Engineer: The target is the YjcQ protein from Cytobacillus oceanisediminis: MKNTTGKLKRETRRIANLTRVKKFLGEGKMNRKKLLYSILKEIEQGNEPKQSDYELDDEQWGELAELIRSEGFARNIMIQYADDTVYYVGYHSAKITMSGLEFLEENNAFTKTYKGIKEVRDWLKL

The starting binder is a nanobody, numbered sequentially along its chain: EVQLVESGGGLVQAGGSLRLSCVASGIDVGRYTLAWYRQPPGNERDWVATIPKSGTYYADSVKGRFTVSRDNAKNTLYLQMNSLEPEDTATYYCWDQYNAIWGQGTLVTVSS

Predicted complex (target, then binder):
Amino acid sequence: MKNTTGKLKRETRRIANLTRVKKFLGEGKMNRKKLLYSILKEIEQGNEPKQSDYELDDEQWGELAELIRSEGFARNIMIQYADDTVYYVGYHSAKITMSGLEFLEENNAFTKTYKGIKEVRDWLKL
Amino acid sequence: EVQLVESGGGLVQAGGSLRLSCVASGIDVGRYTLAWYRQPPGNERDWVATIPKSGTYYADSVKGRFTVSRDNAKNTLYLQMNSLEPEDTATYYCWDQYNAIWGQGTLVTVSS
């Protein structure tokens, strides 16, 4: 049935967004988890993740922000749409949630290699 | 290094108009999503307007009164504010999404 409930529409969009993020980030599912880990870790520390630190284009940046919000990993992310396309993302008021903290805990092996935002580009290539 | 410098703020009577400027260096304003925010006295920053590569978008509270635009030759973002109200009193900031860089702000005071 066409998406007549908000819950079904959000789930369909979430699935499509995950597929696009994987495609645009290239090879391996590991980069998606690393991107999420880095962004959530920086939010947890009170930092503002920057698009330029990850060298993502506007579409990739928007898809990642939408994934974080739809999974409930952080709140107060400013995300704005034109039609179905995210055109604006702001993390300046973002706060990590308990679900985001659980994600960090479940992926805590990354603490051994993640050295912070200044090293993130090199870290993503490992 | 990316810098954004706002100007054009001042004191204006209700119903008046004002044009703010944000001069950028280190980025091409035609290639990046830029935005205006404002911070009323004693409050948090509120989103005002966004200008991505194509289109313009506004907070409901300013639609029809404010217009965001850019001049690529001057590498400058503008906010034209018409029909100003006392509730528009705030420090106005320019913001660059890609680098997460704010300008220093320019104060707009709207008197009754």

Where do they meet?

Analyst: The site centers on the target's strand residues from Met78 to Gly90, including Tyr87 and Tyr88. Nearby are its helical Gln51, Ser52 and Asp58, and loops carrying Glu48, Lys50, Asp83 and His92. The binder approaches with CDR2, CDR3 and framework aromatics. Every structure and binding effect here is computed, not measured.

Engineer: The first round is P52A, in CDR2. What happens?

Analyst: Computed binding is essentially unchanged, so the starting design remains the current lead. Proline rests against the target's Tyr87, which alanine hardly reaches. A new hydrogen bond from binder Thr33 to target Asp58 may compensate.

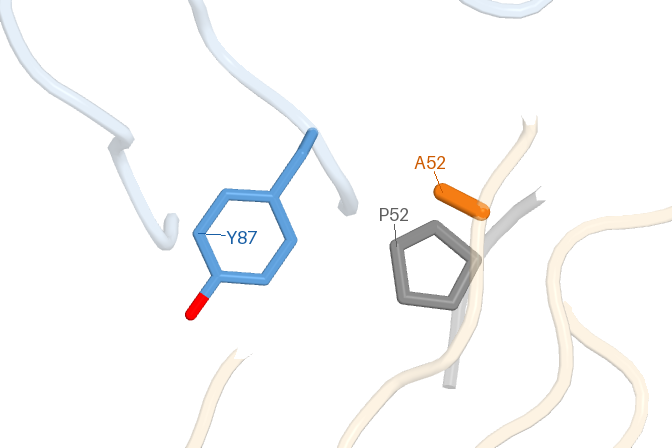
P52A beside Tyr87, with the old side chain gray, the new one orange and target residues blue. Throughout, dashed lines are the polar contacts of just the one model drawn; some don't hold up in repeat predictions, and the text doesn't count them.

Engineer: What about A100R, in CDR3?

Analyst: It is predicted to weaken binding greatly. Alanine lies against the target's Glu48 and Lys50. The variant has no reliable modelled pose, so I can only infer that arginine is too bulky there or is repelled by the lysine.

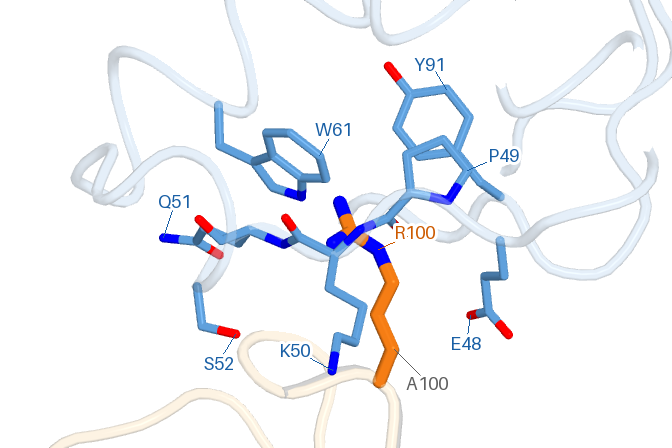
A100R overlaid on the earlier pose, near target Glu48 and Lys50.

Engineer: And T50S, Y57L, Y98S and A100S together?

Analyst: That combination is far inferior by the score. In the current lead, Thr50 and Tyr57 both touch the target's Tyr87, Tyr98 meets its Gln51 and Ser52, and Ala100 its Lys50. The variant cannot be placed with confidence. Losing aromatic surface may matter, but no single substitution can be blamed.

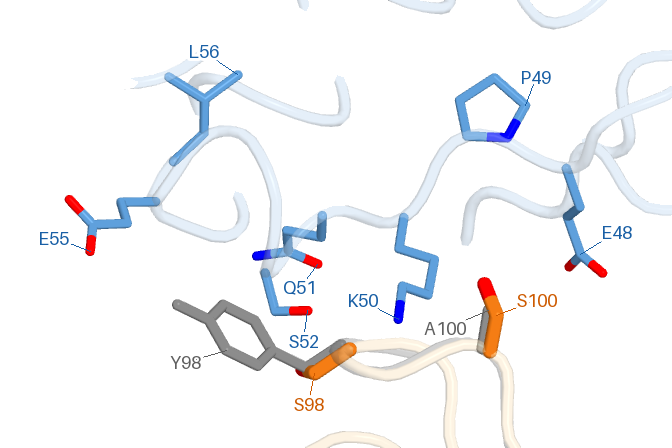
Y98S and A100S overlaid on the earlier pose, near target Glu48, Lys50, Gln51 and Ser52.

Engineer: How does Q97V fare, in CDR3?

Analyst: Computed binding goes down sharply. Glutamine lies against the target's Tyr88 and Val89, hydrogen bonding to Gln51 and the Val89 backbone. Valine's short, nonpolar side chain cannot form such bonds, which may explain why no dependable pose emerges.

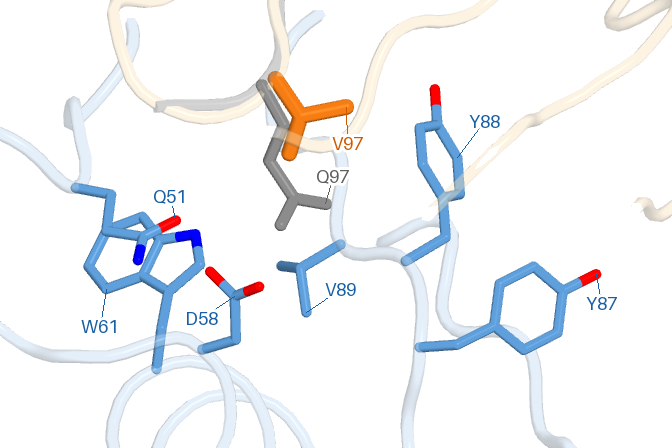
Q97V overlaid on the earlier pose, among target Gln51, Tyr88 and Val89.

Engineer: What does P52E do?

Analyst: It is expected to hurt badly. The binder's placement becomes uncertain, but a long, charged side chain plausibly fits poorly where compact proline meets the target's Tyr87 ring.

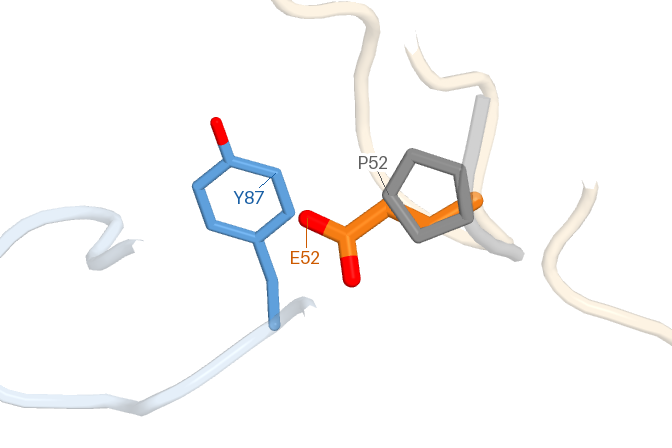
P52E overlaid on the earlier pose, beside target Tyr87.

Engineer: And Y98L, in CDR3?

Analyst: This variant is predicted to bind more weakly. Tyr98 rests against the target's Gln51 and Ser52 and hydrogen bonds to them through its backbone. Leucine leaves the pose unresolved; perhaps the ring helps hold that backbone in position.

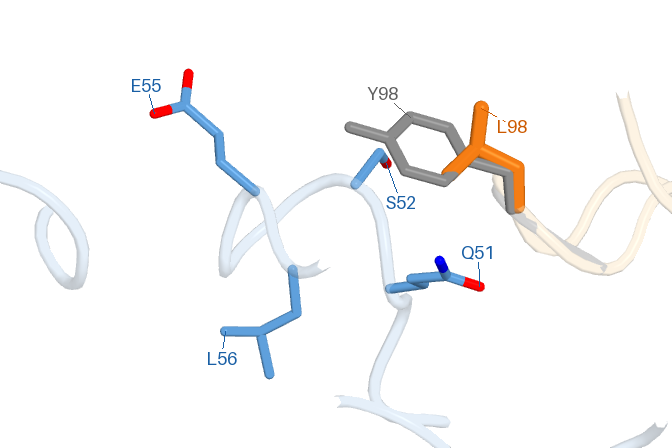
Y98L overlaid on the earlier pose, near target Gln51 and Ser52.

Engineer: What comes of Y57E, in CDR2?

Analyst: Predicted binding drops steeply. Tyrosine covers the target's Ala82 and Tyr87. There is no trustworthy pose to inspect, though a carboxylate seems a poor replacement for a ring on that largely nonpolar patch.

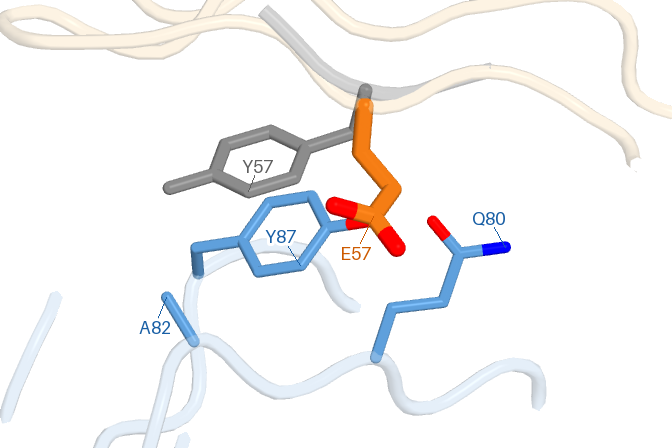
Y57E overlaid on the earlier pose, near target Gln80, Ala82 and Tyr87.

Engineer: How about A35Y, in CDR1?

Analyst: By the score it is much inferior. Alanine only grazes the target's Tyr88, and the variant finds no convincing placement. I suspect there is too little room for another ring.

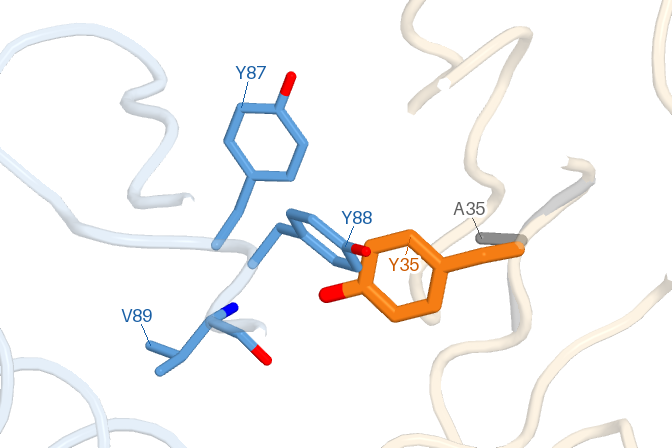
A35Y overlaid on the earlier pose, near target Tyr87, Tyr88 and Val89.

Engineer: Next come Y57F, Y98D, N99Q and A100L together.

Analyst: They are predicted to weaken binding severely. The substitutions alter the binder's contact with target Ala82 and Tyr87, and the CDR3 stretch facing Glu48 through Ser52, including Asn99's hydrogen bond to Ser52. With the pose uncertain, their effects cannot be separated.

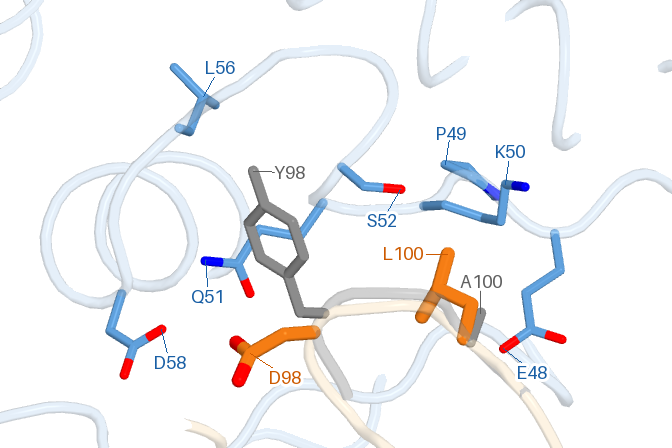
Y98D and A100L overlaid on the earlier pose, near target Glu48, Lys50, Gln51 and Ser52.

Engineer: What about Y98R?

Analyst: Computed binding goes down, and again the pose is unreliable. Flexible arginine may be less able than tyrosine's flat ring to settle against the target's Gln51 and Ser52. The starting design is still the current lead.

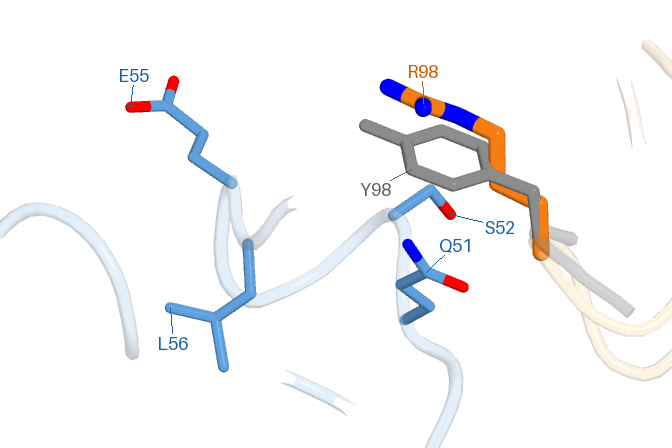
Y98R near target Gln51, Ser52, Glu55 and Leu56.

Engineer: And T50A, in CDR2?

Analyst: It is predicted to strengthen binding, and becomes the current lead. Threonine presses against the target's Tyr87 and Tyr88, whereas alanine only brushes them. Binder Ala35 and Trp47 now contact Tyr88, suggesting that the smaller side chain lets that ring nestle in.

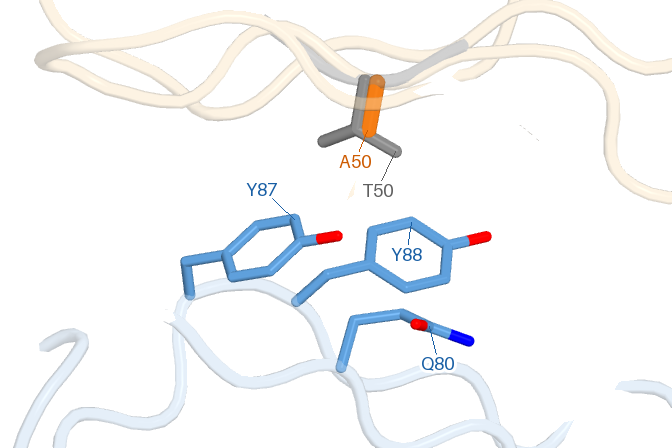
T50A near target Gln80, Tyr87 and Tyr88.

Engineer: What does T33N do, in CDR1?

Analyst: It is superior by the score and is carried forward with T50A. Threonine makes only glancing contact, while asparagine hydrogen bonds to the target's Asp58 and leans on Tyr88, probably thanks to its longer reach. Tyr88 also gains contact with binder Ala50, but loses binder Trp47 and Tyr37, including the hydrogen bond from Tyr37.

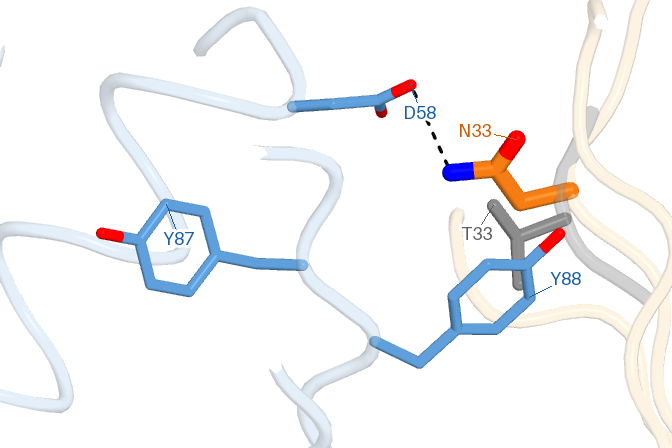
T33N among target Asp58, Tyr87 and Tyr88.

Engineer: How does P52F fare?

Analyst: It is predicted to bind far more weakly. In the current lead, proline just skims the target's Tyr88. Phenylalanine contacts both Tyr87 and Tyr88, and binder Trp47 regains Tyr88, but binder Asn33 loses it. The ring may crowd its neighbors, though these contacts hardly explain so large a drop.

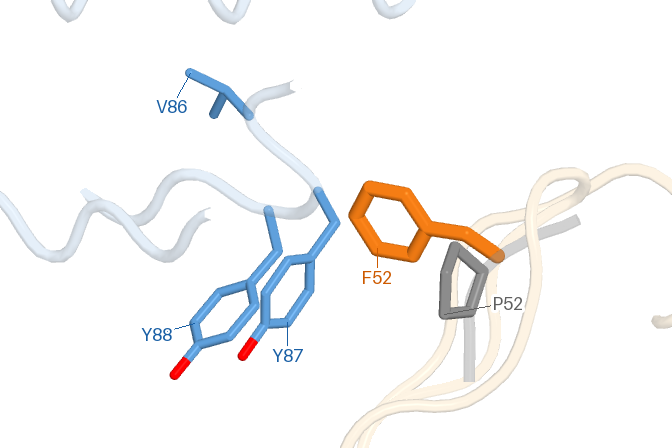
P52F near target Val86, Tyr87 and Tyr88.

Engineer: And P52Y?

Analyst: That is also expected to hurt greatly. Tyrosine reaches the target's Asp58 and Tyr87, and binder Tyr37 recovers its bond to Tyr88, while binder Asn33 and Ala50 both lose touch with Tyr88. Taken with glutamate and phenylalanine, this suggests that binder position 52 tolerates little bulk.

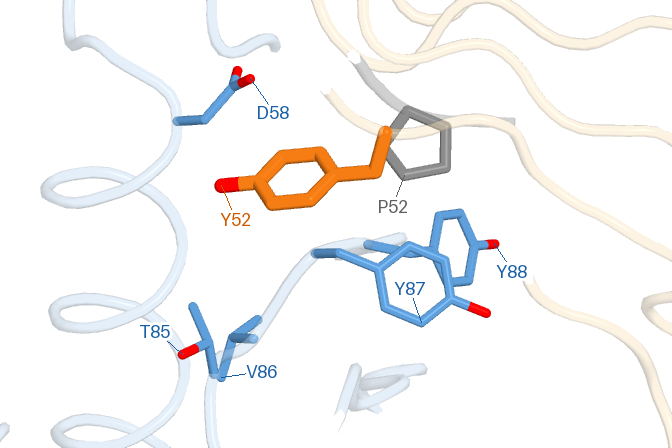
P52Y near target Asp58, Tyr87 and Tyr88.

Engineer: What about P52G, S54R, N99H and A100S together?

Analyst: Computed binding goes up greatly, and all four enter the current lead. The backbones of binder Gly52 and Gly55 now hydrogen bond to the target's Tyr88. Where binder Ser54 has no steady contact, arginine forms a salt bridge with target Asp83, bonds to the Ala82 backbone and lies along Ala82 and Tyr87. Binder Ser100 adds a hydrogen bond to Glu48, while His99 stays peripheral. Binder Asn33 trades Asp58 for the Tyr87 backbone. Glycine plausibly lets CDR2 draw closer, but this round cannot apportion credit.

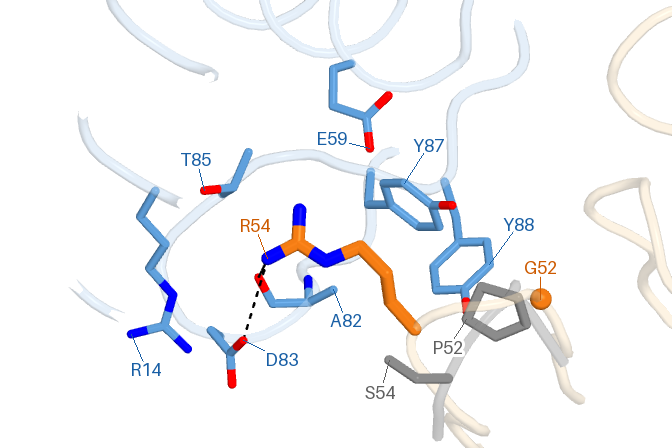
S54R and P52G, with the old binder overlaid on the new pose, near target Ala82, Asp83, Tyr87 and Tyr88.

Engineer: And N33S, R54E, Y57R and Y98R as a set?

Analyst: The set is far inferior by the score. Ser33 loses asparagine's bond to the target's Tyr87 backbone, and Glu54 gives up the salt bridge, putting an acid on the loop facing Asp83. Arg57 and Arg98 gain bonds to the target's Tyr81 and Leu56 backbones, respectively, apparently without compensating. Individual effects remain unclear.

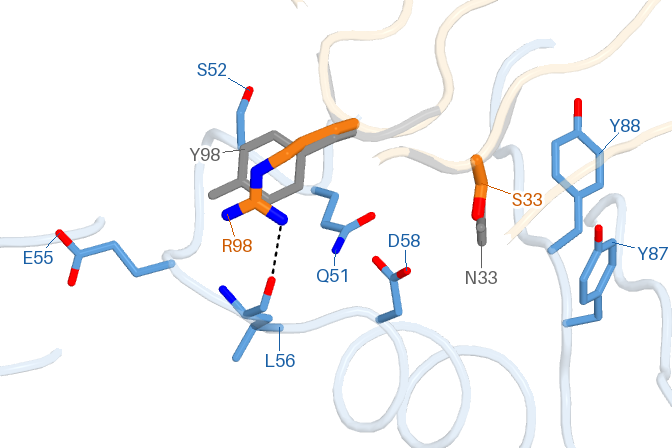
Y98R and N33S near target Gln51, Ser52, Leu56, Asp58 and Tyr87.

Engineer: What does R54T do alone?

Analyst: It is predicted to weaken binding. Threonine makes only faint contact with the target's Tyr87, losing the Asp83 salt bridge and the Ala82 backbone bond. Binder Trp95 also leaves target His92. This isolates a contribution from arginine, probably through both reach and charge.

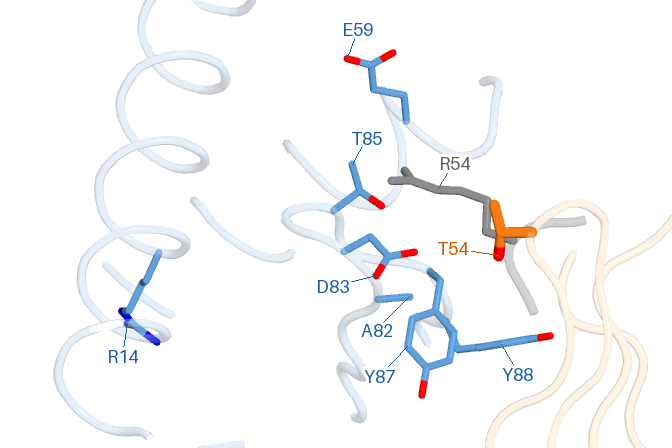
R54T near target Ala82, Asp83 and Tyr87.

Engineer: How about N33D?

Analyst: Computed binding falls a long way. Aspartate still touches the target's Tyr88, but loses the bond to the Tyr87 backbone and puts a negative charge close to Asp58. Binder Gly55 and Tyr57 also lose Tyr88. Since the shapes are so similar, repulsion and the missing hydrogen bond donor are likely causes.

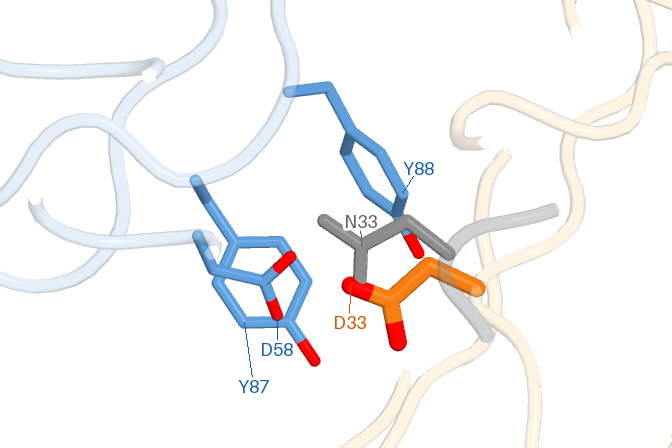
N33D among target Asp58, Tyr87 and Tyr88.

Engineer: And Y98G?

Analyst: It is expected to hurt substantially. Glycine still makes backbone hydrogen bonds with the target's Gln51 and Ser52, but the ring's packing disappears and the pose shifts. Binder Tyr32 moves against those residues, while binder Asn33, Tyr37 and Trp47 lose contact with Tyr88, His92 and Gln80, respectively. Backbone bonds alone seem insufficient to preserve the fit.

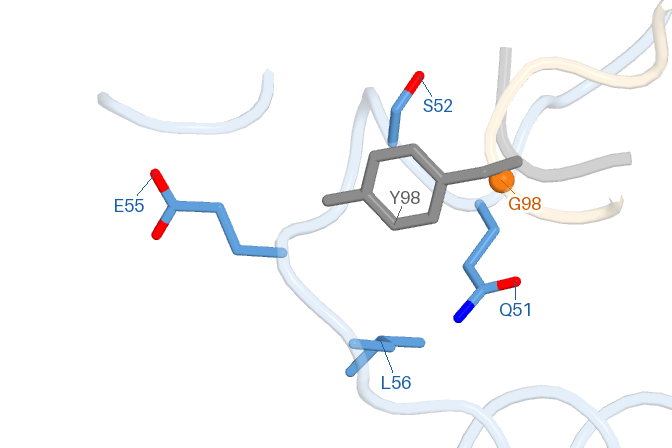
Y98G near target Gln51, Ser52, Glu55 and Leu56.

Engineer: Which design is best overall?

Analyst: The current lead, carrying T33N, T50A, P52G, S54R, N99H and A100S. It is predicted to bind far more tightly than the start, with a confidently modelled interface: EVQLVESGGGLVQAGGSLRLSCVASGIDVGRYNLAWYRQPPGNERDWVAAIGKRGTYYADSVKGRFTVSRDNAKNTLYLQMNSLEPEDTATYYCWDQYHSIWGQGTLVTVSS

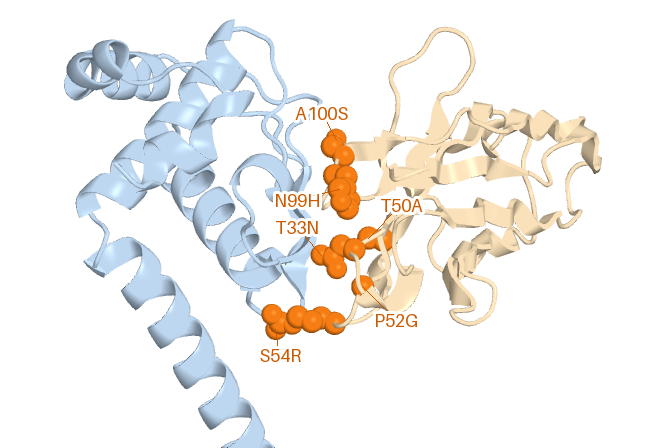
The final complex, with the target pale blue, the binder pale orange and side chains that differ from the start as orange spheres.

Engineer: So what does this target want from a binder?

Analyst: The predictions favor room for the target's Tyr87 and Tyr88, with small binder residues at 35, 50 and 52. Around them, they favor Asn33 as a neutral hydrogen bond donor, Arg54 reaching target Asp83, and Tyr57 covering target Ala82 and Tyr88.

In CDR3, they favor Gln97 bonding to the target's Gln51 and Val89, and Tyr98 against its Gln51 and Ser52. A small residue suits binder position 100, although serine's own benefit is never isolated. The binder's Tyr37, Trp47, Trp95 and Trp102 complete the modelled interface around target Met78, Gln80 and His92, but go untested.

The predictions argue against bulk at binder positions 35, 52 and 100, acids at 33, 52 and 57, and giving up Arg54, Gln97 or the ring of Tyr98.